Designing an antibody Fv against a gamma-glutamylcyclotransferase

The target is a gamma-glutamylcyclotransferase from Sphingomonadales, possibly a single domain of the protein. The binder is an antibody Fv, with VH and VL each numbered sequentially.

Target: MTDTLLFACGTLTLEKVHVALFGRVLDYEEDALPGYTARTVLLEDQEILSTTGSATHLSMVPSDAPGAAVQGRVMHLTEAELTRMDPHQSEHHRRTRVTLASGREAWAYLGG

Starting design: VH: QVQLQQSGAELVRPGTSVKMSCKAAGYVSIEGIMGWIKQRPGHGLEWIGDIILDFGVINYNEKFKVKATLTADTSSVTAYMQLSSLTSEDSAIYYCTRLELDDKYYWGQGTLVTVSA VL: DIVMTQSPSSLAMSVGQKVTLSCKSSQSLVSSVSQLNFLAWYQQKPGQSPKMLVYFASNRVSGVPDRFIGSGSGTDFTLTISSVQAEDLADYFCQQWISVPITFGAGTKLELK

Co-folded model of the target and the binder:
Amino acid sequence: MTDTLLFACGTLTLEKVHVALFGRVLDYEEDALPGYTARTVLLEDQEILSTTGSATHLSMVPSDAPGAAVQGRVMHLTEAELTRMDPHQSEHHRRTRVTLASGREAWAYLGG
Amino acid sequence: QVQLQQSGAELVRPGTSVKMSCKAAGYVSIEGIMGWIKQRPGHGLEWIGDIILDFGVINYNEKFKVKATLTADTSSVTAYMQLSSLTSEDSAIYYCTRLELDDKYYWGQGTLVTVSA
Amino acid sequence: DIVMTQSPSSLAMSVGQKVTLSCKSSQSLVSSVSQLNFLAWYQQKPGQSPKMLVYFASNRVSGVPDRFIGSGSGTDFTLTISSVQAEDLADYFCQQWISVPITFGAGTKLELK
């Protein structure tokens, strides 16, 4: 099996979440995603925005600020584990290939 | 800051179903885990299951997989639990929980379910 | 399923005394990755929801008094209350979260004399 790398800065960094999602704690290391910043973004659906607006999500968004980077964790998982997540993520995040501060290439779920 | 608001107590008859809700109010995000725990005198605390809102993934305790159905509305950050085919064994307080990214762990006030003939 | 066994089932103590509560698991609670022990302690006062006191066996939740001391590893865990206060009257539960299903101990009831 090929080791697949997934970078995250939110819920996926928690070992409790690893157990809930995958039945095991994933191997992981600290790393960073340059050129991005993490921020809380309103959950927006253009058809729904007029009614309730308190729901939010954490998103990694591009930043031109010098030295901008998101601190997070790179997790080691199987391709099957990662693929299984895609149907659950497509509403708010897209799986995108990124280059981490360590020089490693990884997947990340980015807004948009 | 986060408050979990659970629906009110239920007095129901055996063989029926009940659906309860838990709304996360305040500054909340979909990056949390919302779960359900049963408490009966003499049986302690039993984990029923949880839903990972960001991913829409639901995990059940096998003991409750037929009894309980978990759902959620992510836009309103509300979790639901339906209990089916109620018996006296289902009489309990049901707590909603929410784990935040910073490890803050919140409990709702509980929903008392009383199953009585 | 991981069985969590607590002892004693109840205990009566005077204010100022040291209390030691035991929790044992049927399987190791150590993550082979982080080496953390996936064990939490909860306090539940009459008529209230449970409140987490300690996570990862020994980390106190912010705002929990320093008299609450979690220790142990593997399968044997202890919650110590170094000098019991009147407000510590409660039930105390341990919980493992290393594997599904998540399970709790039956609890220890702490009463004050």
């Amino acid at each position: 099996m090929t080791d697949t790398l997934l970078f995250a800065c939110g819920t996926l960094t928690l070992e409790k979440v690893h157990v809930a999602l995958f039945g095991r704690v994933l191997d992981y290391e600290e790393d960073a995603l340059p050129g991005y910043t993490a921020r809380t973004v309103l959950l927006e659906d253009q058809e729904i925005l007029s009614t309730t607006g308190s729901a939010t999500h954490l998103s990694m968004v591009p930043s031109d600020a010098p030295g901008a980077a998101v601190q997070g964790r790179v997790m080691h998982l199987t391709e099957a584990e990662l693929t299984r997540m895609d149907p659950h993520q497509s509403e708010h995040h897209r799986r995108t290939r990124v280059t981490l501060a360590s020089g490693r290439e990884a997947w990340a779920y980015l807004g948009g | 800051q986060v408050q979990l608001q659970q629906s009110g107590a239920e007095l129901v008859r055996p063989g029926t179903s009940v659906k309860m809700s838990c709304k996360a109010a305040g500054y909340v995000s979909i990056e949390g885990i919302m779960g359900w725990i049963k408490q009966r005198p003499g049986h302690g605390l039993e984990w029923i299951g949880d839903i990972i809102l960001d991913f829409g993934v639901i995990n059940y305790n096998e003991k409750f997989k037929v009894k309980a159905t978990l759902t959620a509305d992510t836009s309103s950050v509300t979790a639901y639990m339906q209990l089916s085919s109620l018996t006296s064994e289902d009489s309990a307080i049901y707590y909603c929980t929410r784990l935040e990214l910073d490890d803050k762990y919140y409990w709702g006030q509980g929903t008392l379910v009383t199953v009585s003939a | 399923d991981i069985v969590m066994t607590q002892s004693p089932s109840s205990l009566a103590m005077s204010v100022g005394q040291k209390v030691t509560l035991s929790c044992k698991s049927s399987q190791s609670l150590v993550s082979s990755v982080s080496q953390l022990n996936f064990l939490a302690w909860y306090q539940q006062k009459p008529g209230q929801s449970p409140k987490m006191l300690v996570y990862f066996a020994s980390n106190r939740v912010s705002g929990v008094p320093d008299r609450f001391i979690g220790s142990g590893s593997g399968t044997d865990f202890t919650l110590t209350i170094s000098s019991v206060q009147a407000e510590d009257l409660a039930d105390y539960f341990c919980q493992q979260w290393i594997s599904v299903p998540i399970t709790f101990g039956a609890g220890t009831k702490l009463e004050l004399k």

The site centers on the target's stretch from Cys9 to Tyr28, where hydrophobic side chains surround the charged pair Glu15 and Lys16. Patches around Leu43, His57 and Met85 complete it. Every structure and outcome here reflects a prediction model's view of the interface, not a laboratory measurement.

Trial 1, VH F55L + VL V30L + VL I98V, leaves predicted affinity about the same. VH Phe55 lies against the target's Leu12, Leu21, Met85 and Gln89. The smaller leucine keeps Leu21, Met85 and a backbone hydrogen bond to His88, suggesting that an aliphatic side chain can serve this hydrophobic patch. Both VL positions have little or no contact.

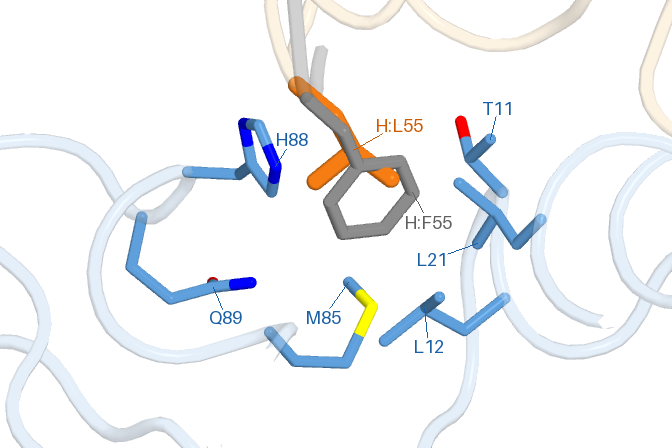
VH F55L near Leu21, Met85 and His88, with the old side chain gray, the new one orange and target residues blue. In every panel, a dashed line is a polar contact in that particular model; the discussion ignores those that don't recur across predictions.

Trial 2, VH V28I + I30V + D54E, ranks level with the starting design. Positions 28 and 30 in CDR-H1 still pair with the backbone of the target's Thr56, an interaction that needs no particular side chain. VH Val30 adds contact with Leu43, and the longer VH Glu54 hydrogen-bonds to Thr11, without net benefit.

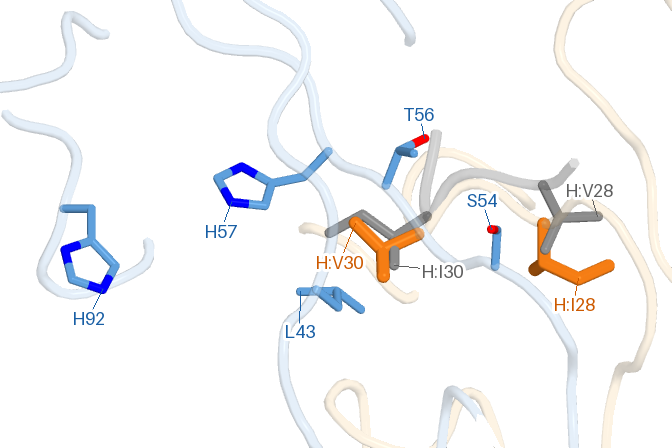
VH V28I + I30V beside the target's Leu43, Thr56 and His57.

Trial 3, VH F55L + VH L101P + VL F38Y, is predicted to bind worse. The model cannot place this variant reliably, so there are no new contacts to read. Proline is one suspect, since it constrains CDR-H3 and replaces a leucine that rests on the target's Gly10 and Thr11.

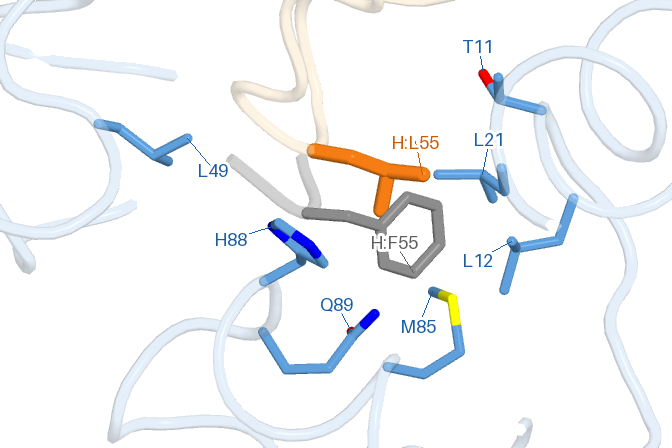
VH F55L with the target's Leu12, Leu21, Met85 and His88.

With trial 4, VH N59W + VH L101I + VL S31Y, predicted affinity decreases. Again no dependable pose emerges. Large rings replace small polar residues that only graze the target, VH Asn59 at Ala20 and VL Ser31 at Glu15 and Val25. Crowding is plausible, though the changed branching at VH 101 could also matter.

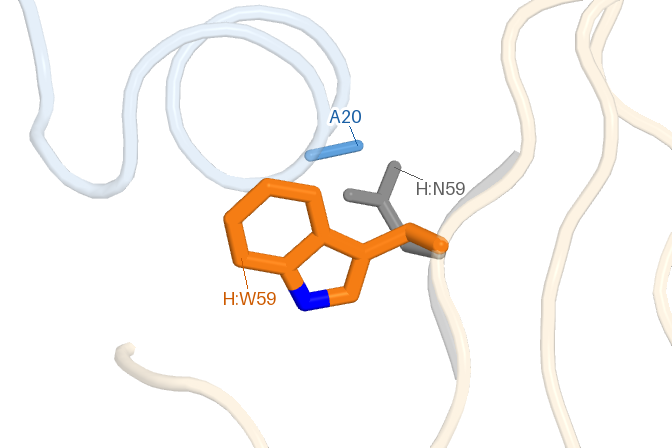
VH N59W near the target's Ala20, with the variant overlaid on the earlier pose.

Trial 5, VH Y27H, makes little difference to predicted affinity. The tyrosine has no lasting contact, whereas histidine hydrogen-bonds to the target's Ser54. Such a bond may merely replace one to water.

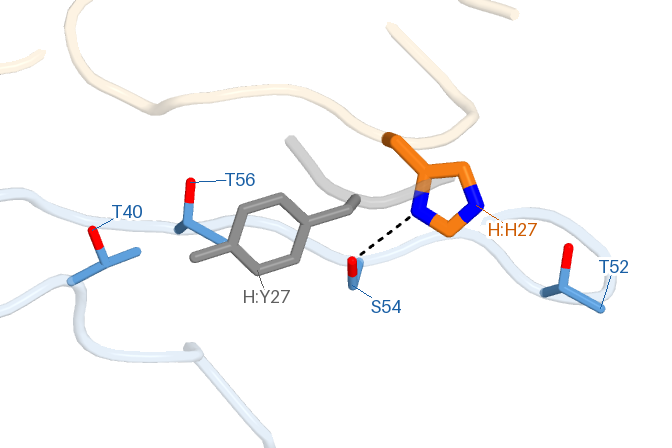
VH Y27H near the target's Thr52, Ser54 and Thr56.

Trial 6, VH V57F, also ranks about the same. Valine in CDR-H2 touches the target's Leu21, and the larger ring extends to Arg84 and Met85. There appears to be room here, but filling it brings no predicted gain.

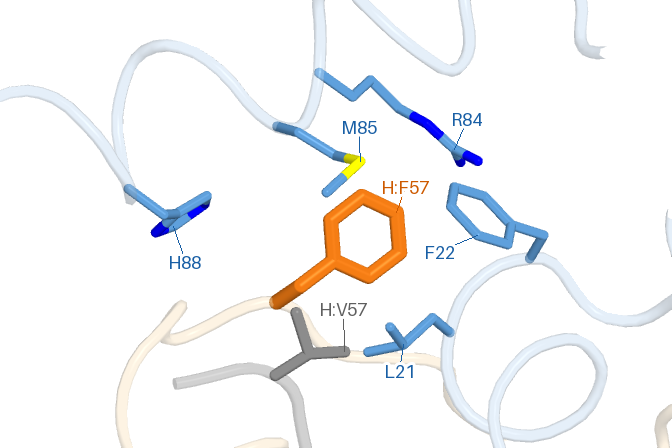
VH V57F among the target's Leu21, Arg84 and Met85.

Trial 7, VH F55M + VH L101P + VL I98L, is expected to reduce affinity. VH Met55 touches the target's Met85 and Tyr109 but loses Leu12, Leu21 and the bond to His88. VH Pro101 only brushes Thr11 and Leu14, while VL 98 stays marginal. Either VH mutation could be responsible.

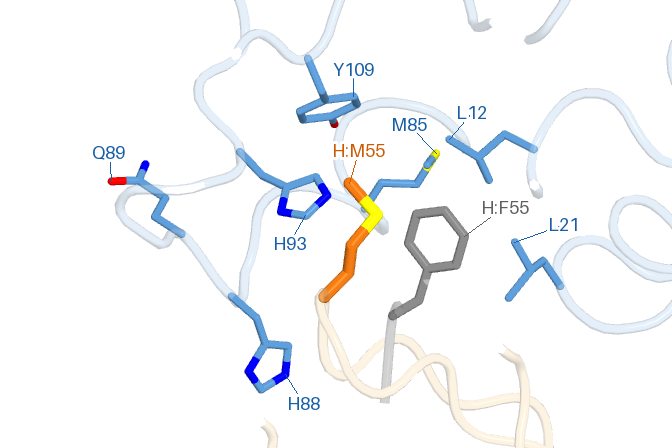
VH F55M with the target's Leu21, Met85, His88 and Tyr109.

Trial 8, VH F55S + VH G56Q + VL S34H, ranks lower. Neither new VH residue holds onto the target, and serine is probably too small and polar for the patch around Met85. VL His34 leans on Tyr28, giving up the serine's hydrogen bond to Glu15. Both losses are plausible causes.

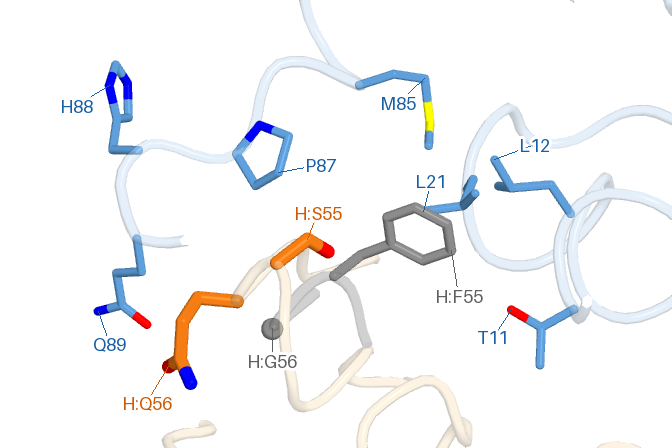
VH F55S + G56Q near the target's Leu21, Met85 and His88.

In trial 9, VH L101Y + VL V33K + VL I98A, predicted affinity holds steady. VH Tyr101 keeps the target's Thr11 but not Gly10. VL Lys33 trades contact with Val25 for a salt bridge to Asp27 and a hydrogen bond to the Tyr28 backbone, so gains and losses may cancel. VL Ala98 remains at the fringe. The starting design is still the best design so far.

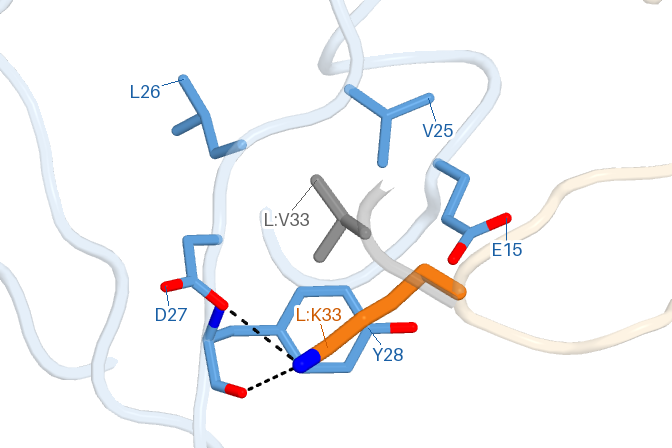
VL V33K beside the target's Val25, Asp27 and Tyr28.

Trial 10, VH Y105R, is predicted to bind far better and becomes the best design so far. The tyrosine in CDR-H3 only skims the target's Lys16, and arginine makes no persistent contact, so its own interactions do not explain the gain. The pose shifts: the backbones of VH Leu101 and VL Val100 bond to Lys16 and Gly23 respectively, while CDR-H1 loses hydrogen bonds to Thr56 and Leu58.

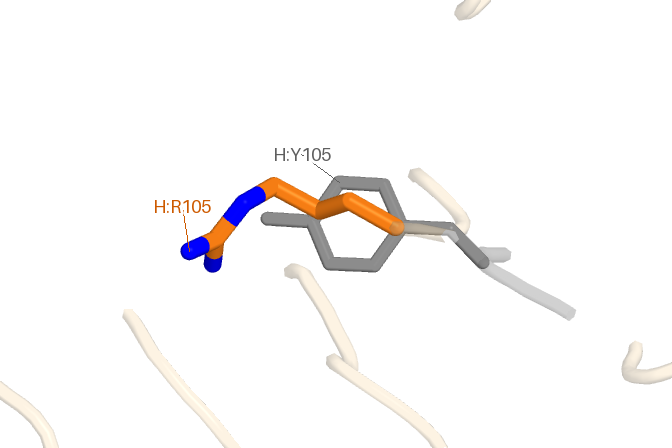
VH Y105R, with the old binder overlaid on the new pose and no target residue close enough to show.

Trial 11, VH L101M + VL S31V + VL V33W, lowers predicted affinity. VH Met101 retains the backbone bond to the target's Lys16, and VL Trp33 rests on Tyr28 as valine does. VL Val31, however, cannot make the serine's hydrogen bond to Glu15. A hydrophobic group against that carboxylate may be costly, although no mutation is isolated.

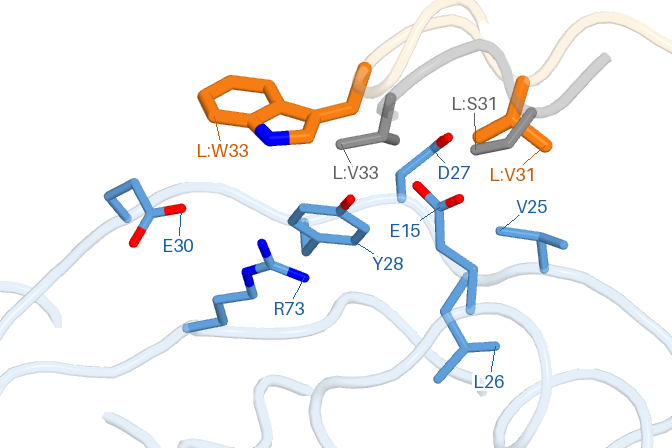
VL S31V + V33W near the target's Glu15, Val25 and Tyr28.

Trial 12, VH F55L + VL F38Y + VL I102D, is expected to enhance affinity, and all three mutations are carried forward. VL Tyr38 keeps the ring against the target's Glu15 and adds a hydrogen bond. VL Asp102 forms a salt bridge with Lys16, where isoleucine had no stable contact. VH Leu55 moves from the hydrophobic patch onto His88, and the shifted pose restores CDR-H1 pairing with Thr56. Satisfying both charges is a reasonable explanation, but the credit cannot be divided. Two of these mutations also appear in trial 3, which strengthens the suspicion of proline there.

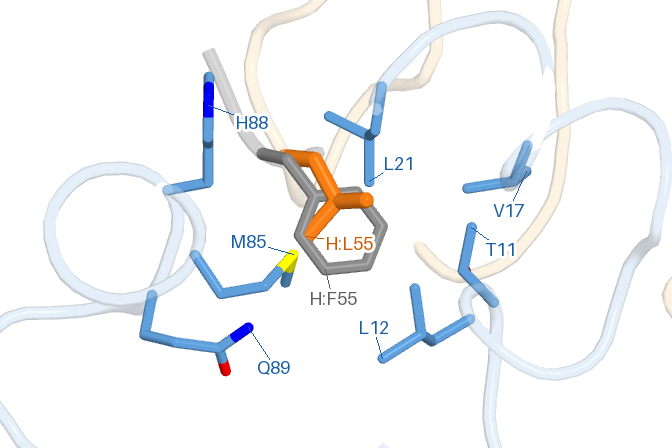
VH F55L among the target's Leu12, Leu21, Met85 and His88.

Trial 13, VL V33L, ranks below the best design so far. Valine lies along the target's Val25 through Tyr28. Leucine loses Leu26, and neighboring VL Ser34 loses its bond to Glu15. Since the longer lysine is tolerated in trial 9, shape and the seating of CDR-L1 probably matter more than size alone.

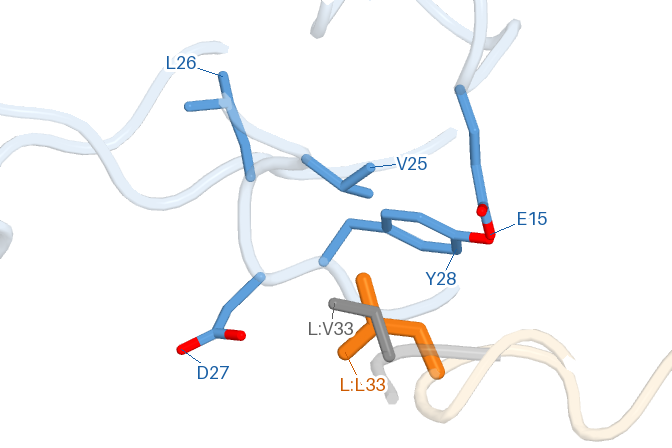
VL V33L beside the target's Glu15 and Val25 through Tyr28.

With trial 14, VH I33V + D54P + R105Y, predicted affinity increases, and the mutations are kept. VH Val33 largely withdraws from the target's Leu14, Lys16 and Val17, and VH Pro54 gives up a hydrogen bond to Thr11. As the pose shifts, VH Glu31 bonds to both the side chain and backbone of Thr11, while VH Val28 exchanges backbone pairing for contact with Leu43. The mutated residues' own contacts do not explain the improvement. Tyrosine returns at VH 105, so arginine is not required in this setting.

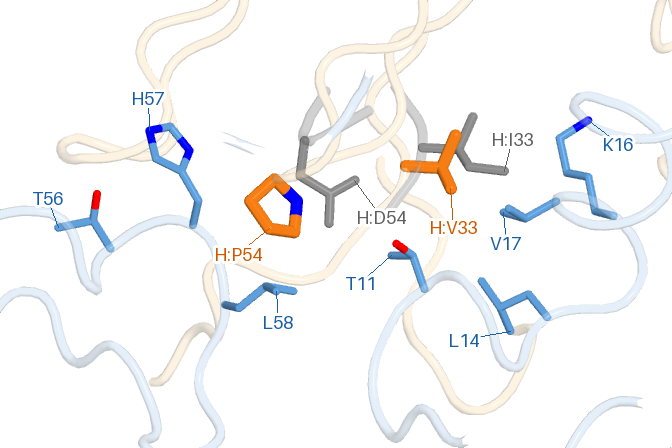
VH I33V + D54P near the target's Thr11, Leu14, Lys16 and Val17.

The design from trial 14 is the best overall, ranking far above the start with a confidently predicted interface. It carries VH I33V + D54P + F55L and VL F38Y + I102D.

Final design: VH: QVQLQQSGAELVRPGTSVKMSCKAAGYVSIEGVMGWIKQRPGHGLEWIGDIILPLGVINYNEKFKVKATLTADTSSVTAYMQLSSLTSEDSAIYYCTRLELDDKYYWGQGTLVTVSA VL: DIVMTQSPSSLAMSVGQKVTLSCKSSQSLVSSVSQLNYLAWYQQKPGQSPKMLVYFASNRVSGVPDRFIGSGSGTDFTLTISSVQAEDLADYFCQQWISVPDTFGAGTKLELK

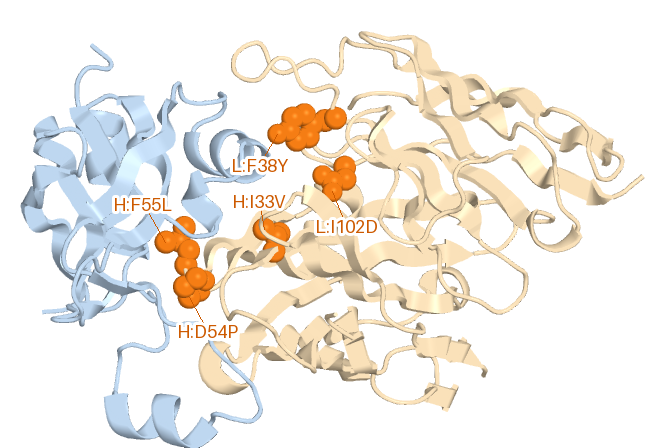
The final complex, with the target pale blue, the binder pale orange and side chains that differ from the start as orange spheres.

The predictions favor a binder that gives the target's charged pair suitable partners. Glu15 takes hydrogen bonds from the hydroxyls of VL Ser31, Ser34 and Tyr38. Lys16 takes salt bridges from VH Asp50 and VL Asp102, with VL Trp97 and VH Leu99 alongside. Nearby, Thr11 bonds to VH Glu31.

Around this polar center, the predictions favor moderate hydrophobic side chains: VH Ile52, Leu55 and Val57 across the target's Leu12, Val17, Leu21, Met85 and His88, VH Leu101 over Gly10, Thr11 and Leu14, and VL Val33 against Val25 and Tyr28. VH Tyr27, Val28 and Ile30 cover Leu42, Leu43 and His57.

They disfavor leucine at VL 33 and, with less certainty because the mutations come in groups, proline at VH 101, serine at VH 55 and removal of the hydroxyls facing Glu15. Extra contacts at VH 27 or 57 alone bring no predicted benefit, while every predicted gain comes with a shift in pose, so judge each mutation by the whole interface.